A lone arginine stands out in this site on an NADP oxidoreductase from the Terrabacteria group, sitting where a glycine-rich loop turns into a helix. The binder is a helical minibinder of 75 residues. All structures and outcomes here are computed predictions, and none is measured.

Target sequence: MHPTIGILGAGRVGTALARQAVKAGYRVRIATAQPAADIDLLVNIVTPGAQAVDASEAAASDLVIVAIPLHKYRTLNPADLAGRIVIDAMNYWAPVDGVHDDFEADARTSSEVVAQFLAGSRVVKSLNHIGYHEMEEDDRPAGDPERRALAVAGDDANAKDLVRGFIDRLGYDAVDAGPLAAGRVFEPTTAIFTGSYTAPALRALVQHPLAA

Starting binder sequence: MSEEELERAAEEVLRLLKRSVEEALRFLRRLFGMTDDEISRLRVYMLDKRANATEAQLRRFASALVRFWYEHFSN

Structure prediction before any mutation:
């Protein structure tokens, strides 16, 4: 039995992930700030096969992807996400998000700021460094030597293992970058963020981020 | 878009939808850049809502529609 997938956010990233996860055979539940009844027809248009749900129901999924604009992270409900595995697919991008003190003045990575807000959750940074249209186009079968790899960072080893399994089923290799703070190596402006790499190449960049 | 801009767009969609599904769709395409497939699927639902929904239901639909597509195309 595959884990259930919850997606918070129906922007381009969230809906591309929903479509890819449906294609991979997952039960996918997607939510916005609007009640499920208001968006179910629209979810059927953009993400056929995914179920529109309220945010609290999406948060009750086995893996919960957060794909809202990062500056809105305080709208997430920490009580709903307590104990859950949360995939932080968000990026801090000042031209889009605006300048925010939460991220400008803090020496921590954006995912560490989010994880502090979601202190009861098992946060894994991943899926943030692949374009939403690439998510559906660049997948390859397991064992393909040209398979694109995606990084995972997080402090809970079992949560990372489950996320790596999800990434594999989506058609990508998964490279463990280390603790959540290691997500710095695949934030915007990094070589990992702007490129596409096989697992050996990505592993090398994770170990030596300035070697590009 | 600000909350005020979203409210104005929703009122415009409601006004156009009461008049013509095709006018409402043209406004939305211009505003959000929707694909032909999205427009075709949405047309079916708009025709049904116009034929069967109360005034209150159409207003709620117009608001949900504008807010959903704004989120979808903004990020």
């Amino acid at each position: 039995m595959h884990p259930t997938i919850g997606i918070l956010g129906a922007g381009r990233v969230g809906t591309a992930l929903a479509r890819q996860a449906v294609k991979a055979g997952y039960r996918v539940r997607i939510a916005t700030a609007q009640p499920a009844a208001d968006i179910d027809l629209l979810v059927n248009i953009v993400t056929p096969g995914a179920q529109a749900v309220d945010a609290s129901e999406a948060a009750a999924s086995d893996l919960v992807i957060v794909a809202i604009p990062l500056h809105k992270y305080r709208t997430l409900n920490p009580a709903d996400l307590a104990g859950r595995i949360v995939i932080d697919a968000m990026n801090y991008w000042a031209p889009v998000d605006g300048v925010h003190d939460d991220f400008e003045a803090d020496a921590r990575t954006s995912s560490e700021v989010v994880a502090q807000f979601l202190a009861g959750s098992r946060v894994v940074k991943s899926l943030n460094h692949i374009g939403y249209h690439e998510m559906e186009e660049d997948d390859r079968p397991a064992g393909d030597p040209e398979r694109r790899a995606l990084a995972v960072a997080g402090d809970d080893a079992n949560a990372k293992d489950l996320v790596r399994g999800f990434i594999d089923r989506l058609g990508y290799d998964a490279v463990d970058a280390g603790p959540l703070a290691a997500g710095r190596v695949f934030e915007p402006t990094t070589a990992i963020f702007t490129g596409s790499y096989t697992a050996p190449a990505l592993r090398a960049l994770v170990q030596h981020p300035l070697a590009a | 878009m600000s909350e005020e801009e979203l409210e104005r767009a929703a009122e415009e969609v409601l006004r156009l939808l009461k008049r013509s599904v095709e006018e409402a769709l043209r406004f939305l395409r211009r505003l959000f850049g929707m694909t032909d497939d999205e427009i075709s699927r949405l047309r079916v639902y708009m025709l049904d809502k116009r034929a069967n929904a109360t005034e209150a239901q159409l207003r709620r639909f117009a608001s949900a529609l504008v807010r959903f597509w704004y989120e979808h195309f903004s990020n």

## Mutant 1: L65E

For L65E, predicted binding deteriorates relative to the start. The swap puts an acid in place of a leucine on binder helix 4. Neither design can be placed reliably on the target, so contacts cannot explain the drop, though losing a hydrophobic side chain is a plausible cause.

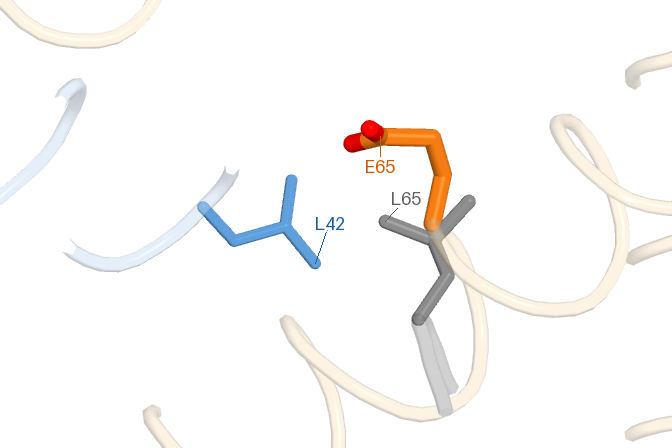
L65E beside target L42, with the old side chain gray, the new one orange and the target blue. In every panel, a dashed line is a polar contact in that particular model; a bond that most other predictions lack is treated as absent in the text.

## Mutant 2: L65K

As for L65K, the binder ends up with weaker predicted binding, and its placement is still uncertain. Both charges lose here, which suggests a need for a nonpolar side chain. The start remains the best design so far.

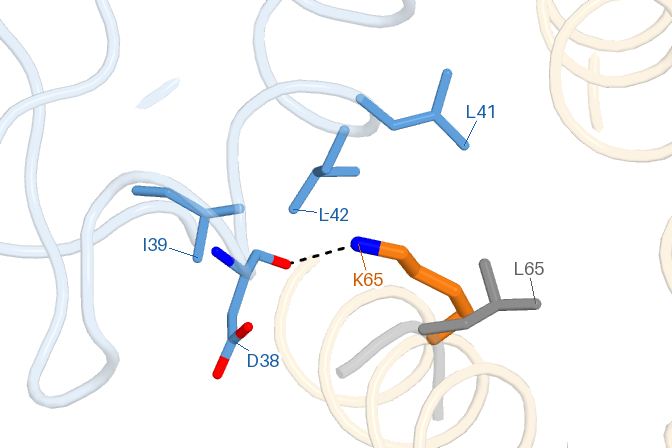
L65K with target D38, I39, L41 and L42.

## Mutant 3: F73Y

With the start as the baseline, F73Y greatly raises predicted affinity. The binder now takes a well-defined position, with Y73, late in helix 4, lying against target R12 and hydrogen-bonding to it through the binder backbone. Tyrosine adds only a hydroxyl, and the more polar ring may suit the charged arginine better. This becomes the best design so far.

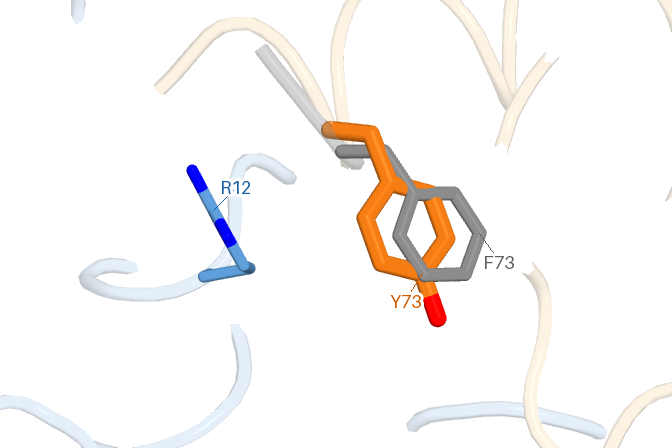
F73Y beside target R12.

## Mutant 4: L47R

Compared with the best design so far, L47R is predicted to bind far worse. Neither side chain at this helix 3 position keeps a contact with the target, so the interface offers no explanation. The leucine may instead support the binder's own fold.

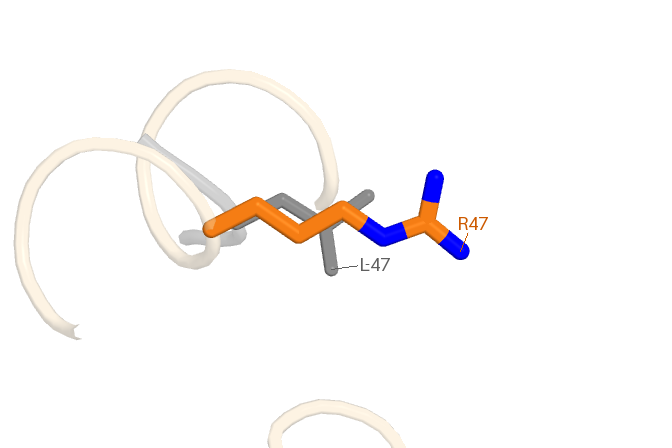
L47R, with no target residue near enough to draw.

## Mutant 5: N75F

The N75F mutant looks like a large step backward in the predictions. The binder's terminal N75 rests against target G11 and P69 and hydrogen-bonds to the backbone of target A67. With phenylalanine, no reliable arrangement emerges. The ring cannot supply that bond and may be too large for the space between the target's loops.

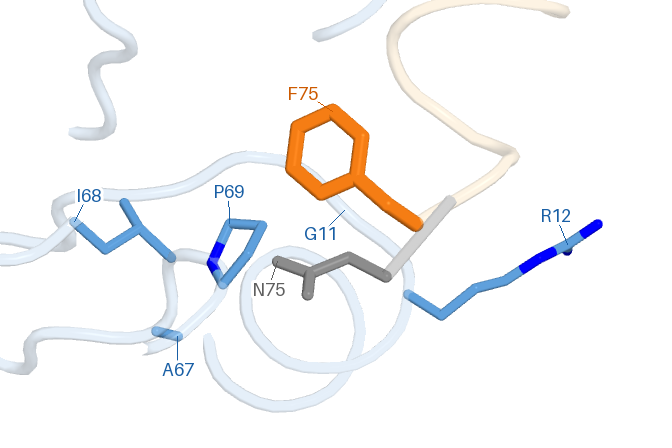
N75F among target G11, R12, A67, I68 and P69.

## Mutant 6: Y45I

Y45I is expected to leave the binder better able to bind the target. On helix 3, the tyrosine touches target L41 and I45 and hydrogen-bonds to target N44. Isoleucine gives up the bond but keeps both nonpolar contacts, so a compact aliphatic group seems to fit this surface better. The swap is carried forward, making F73Y+Y45I the best design so far.

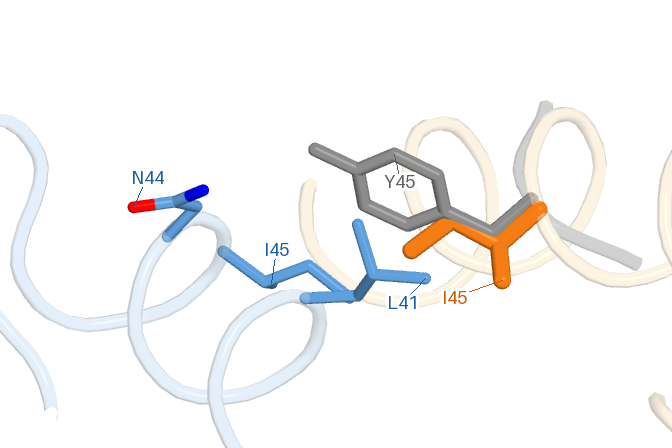
Y45I with target L41, N44 and I45.

## Mutant 7: L42R

For L42R, modelled binding deteriorates sharply. Binder L42, on helix 3, leans on target I45, and with arginine there the complex is no longer well defined. A charge is probably costly against this hydrophobic patch.

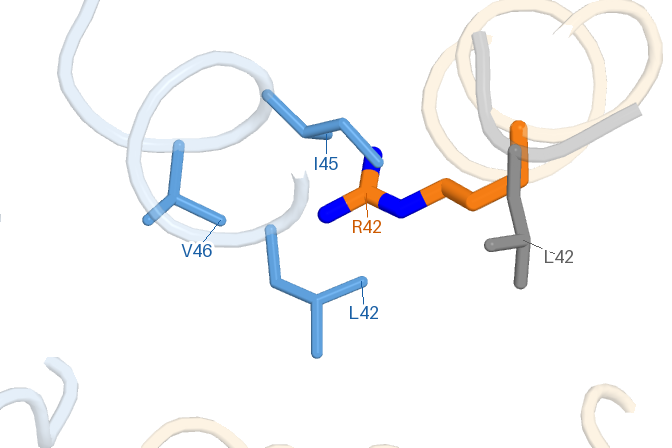
L42R laid onto the earlier design's pose, near target L42, I45 and V46.

## Mutant 8: A64M

As for A64M, the binder ends up binding far worse in the model. A64 on helix 4 sits against target D38, and its backbone hydrogen-bonds to target Q34. The methionine mutant has no dependable placement, perhaps because the longer side chain prevents the helix from approaching so closely.

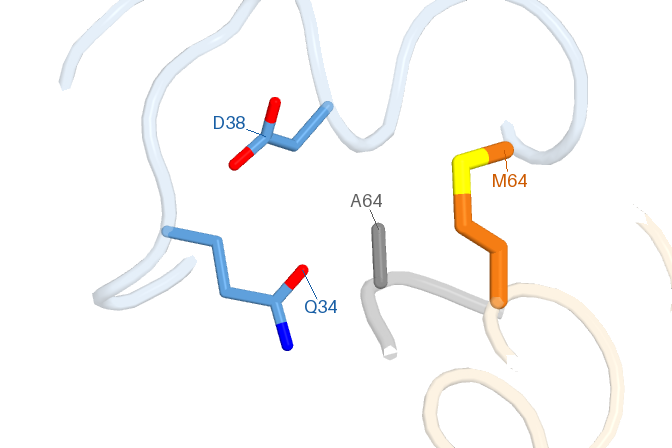
A64M beside target Q34 and D38.

## Mutant 9: H72T

Against the best design so far, H72T steeply lowers computed affinity. H72 on helix 4 hydrogen-bonds to the backbone of target A10, shares a main-chain hydrogen bond with target R12, and nestles against target R12, T15 and V46. Threonine leaves the binding mode unresolved. It is probably too short to span these partners, and its branching is less suited to a helix.

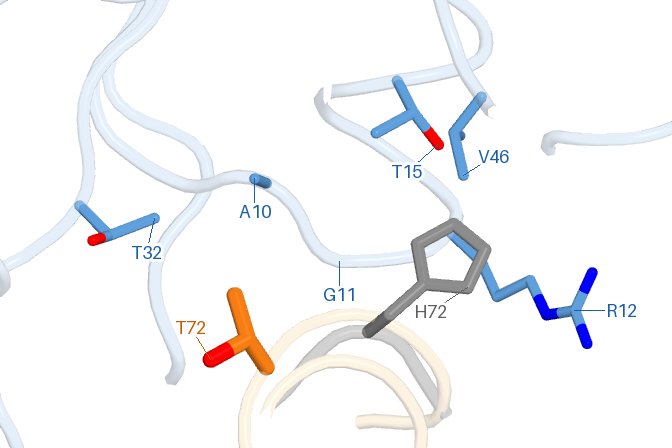
H72T with target A10, R12, T15 and V46.

## Mutant 10: L42F

When L42F is set against the best design so far, its predicted binding is much worse. The leucine's contact with target I45 gives way to an uncertain complex, even though phenylalanine is also hydrophobic. Taken with L42R, this suggests that binder position 42 depends on size and shape as well as polarity.

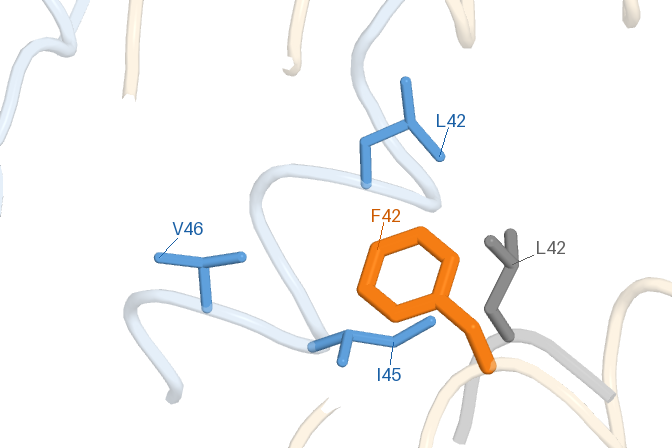
L42F near target L42, I45 and V46.

## Mutant 11: W69E

Frankly, W69E looks like a major setback for modelled binding. The tryptophan on helix 4 covers target I45 and V46, whereas the glutamate mutant finds no convincing position. A small charged group is likely a poor cover for these nonpolar side chains.

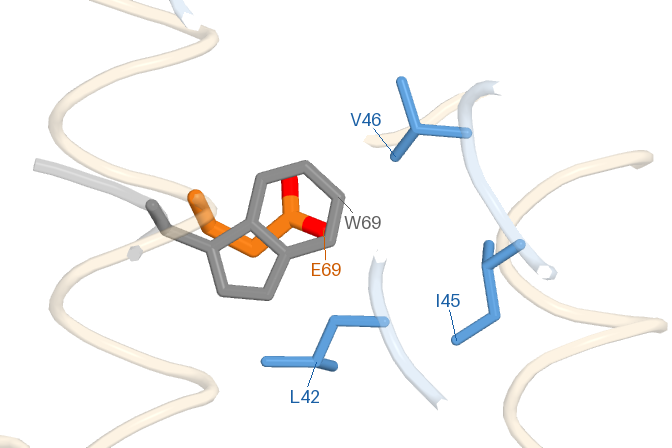
W69E with target L42, I45 and V46.

## Mutant 12: R41W

R41W is predicted to leave the binder less able to bind. Both arginine and tryptophan reach target I45 from helix 3, but in the mutant the neighbouring binder L42 loses its own contact with that residue. The bulky ring may crowd out a useful leucine, and R41 stays.

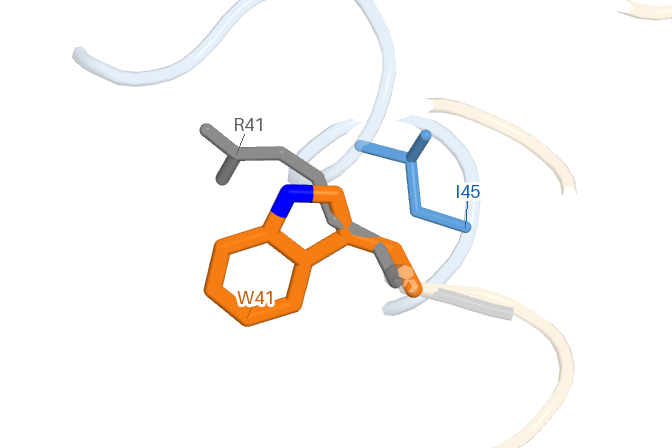
R41W beside target I45.

## Mutant 13: E38Y

For E38Y, predicted binding persists essentially unchanged. The glutamate on helix 3 touches target I45, and tyrosine extends that contact to target V46. The added contact brings no clear benefit, which suggests a tolerant position. The swap is not carried forward.

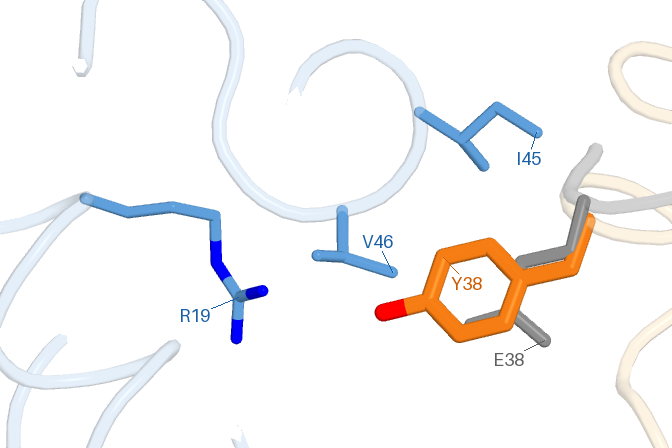
E38Y with target R19, I45 and V46.

## Mutant 14: N75L

As for N75L, computed binding ends up far weaker. In the best design so far, N75 shares a main-chain hydrogen bond with target R12, bonds to the backbone of target A67 and touches target P69. Leucine only grazes R12. Binder H72 also stops resting against that arginine, while binder R41 gains a hydrogen bond to the backbone of target I45. Since leucine is close to asparagine in size, the missing amide is a likelier cause than bulk for both swaps here.

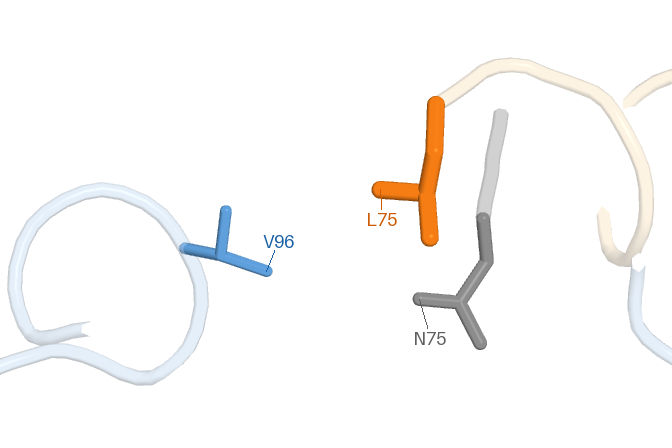
N75L near target V96, with the old binder laid onto the new pose.

## Mutant 15: F68H

Relative to the best design so far, F68H drastically lowers predicted affinity. From helix 4, F68 fills a hydrophobic pocket lined by target A10, I39, L42, V43 and V46. With histidine, the binder cannot be docked with confidence. The smaller, polar ring probably fills the pocket less well and is harder to bury.

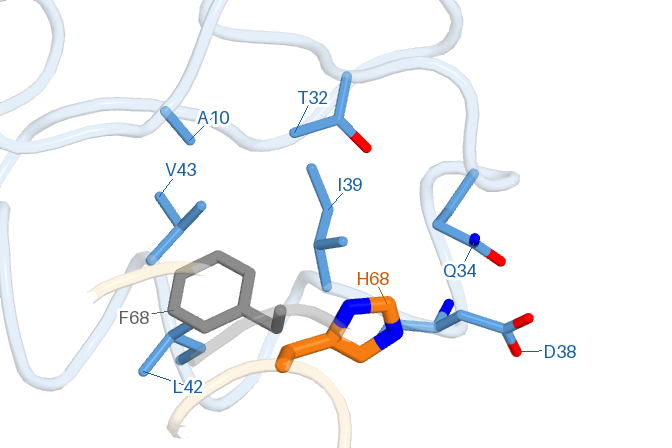
F68H among target A10, I39, L42 and V43.

## Mutant 16: E71Y

E71Y is weighed against the best design so far, and its modelled binding is judged far worse. E71 on helix 4 hydrogen-bonds to the backbone of target A10 and touches target T32. The tyrosine mutant has no settled position. A carboxylate accepts hydrogen bonds well from backbone amides, and a large ring probably cannot reproduce that geometry.

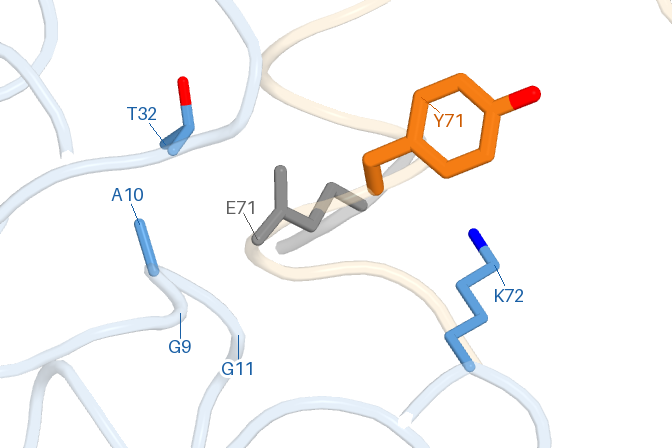
E71Y laid onto the earlier design's pose, near target G9, A10, G11 and T32.

## Mutant 17: H72N

In the predictions, H72N looks like a long step backward. Histidine's network with target A10, R12, T15 and V46 is replaced by an ill-defined interface. Asparagine, like threonine, can form hydrogen bonds, so polarity alone seems insufficient without the ring's reach and flat surface.

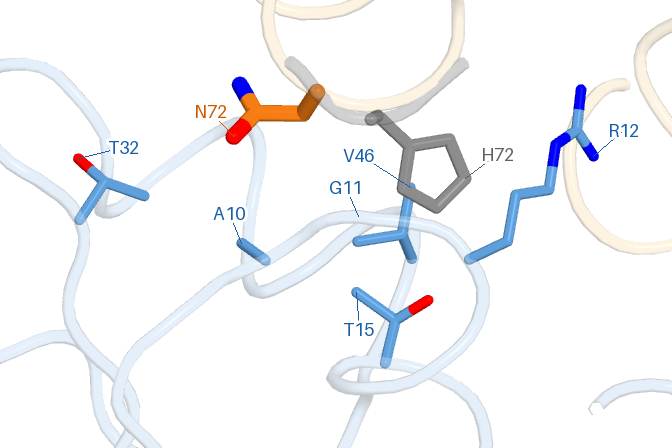
H72N with target A10, R12, T15 and V46.

## Mutant 18: I45S

I45S is expected to leave the binder much less able to bind. Binder I45 on helix 3 presses against target L41 and I45, while serine merely brushes L41. Binder Y73 also loses its packing against target R12, although binder R41 gains a hydrogen bond to the backbone of target I45. Serine appears too small and polar to cover this patch.

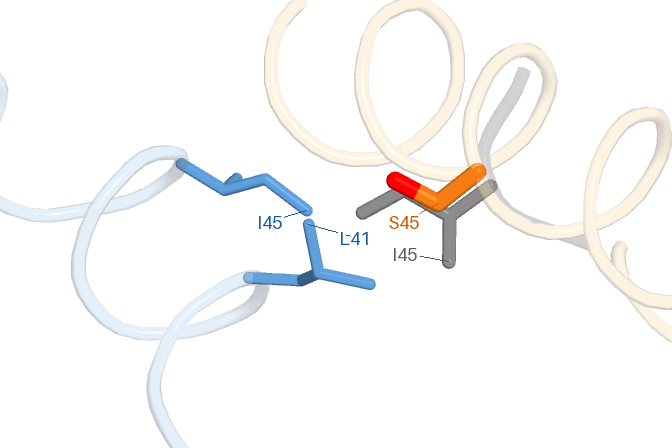
I45S beside target L41 and I45.

## The overall best design

The best design is F73Y+Y45I. It is predicted to bind far better than the start, with a confidently modelled interface.

Final binder sequence: MSEEELERAAEEVLRLLKRSVEEALRFLRRLFGMTDDEISRLRVIMLDKRANATEAQLRRFASALVRFWYEHYSN

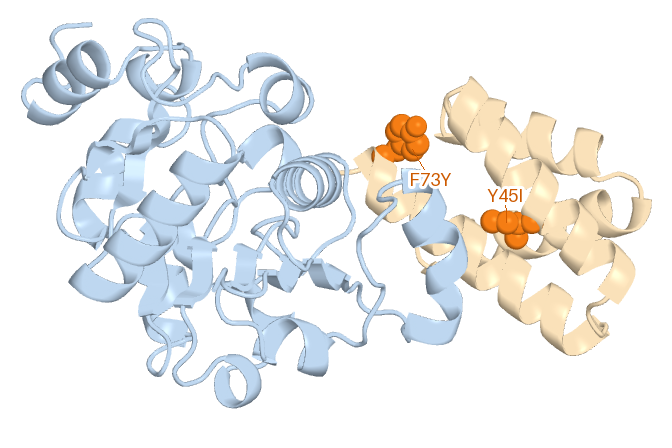
The final complex, with the target pale blue, the binder pale orange and the side chains changed by F73Y+Y45I as orange spheres.

## What this target wants

The predictions favor closely fitted nonpolar side chains over the target helix that carries L41, L42, I45 and V46. On the binder, this means aromatic F68 in the pocket, broad W69 beside it, and aliphatic L42, I45 and L65, the last touching target L42 in the final model. A small residue suits binder position 64, against target D38. That aspartate also forms a salt bridge with binder R60, which no swap tests.

Around target R12 and the nearby loops, the predictions favor specific polar groups. Binder E71, H72 and N75 hydrogen-bond to the target backbone, and tyrosine is preferred to phenylalanine at position 73.

Binder position 38 accepts either glutamate or tyrosine. Elsewhere on the binder, the predictions argue against charge at 42, 65 or 69, extra bulk at 41, 42, 64 or 71, smaller polar residues at 45, 68 or 72, and hydrophobic residues at 75. They also favor keeping L47, even though it makes no lasting contact with the target.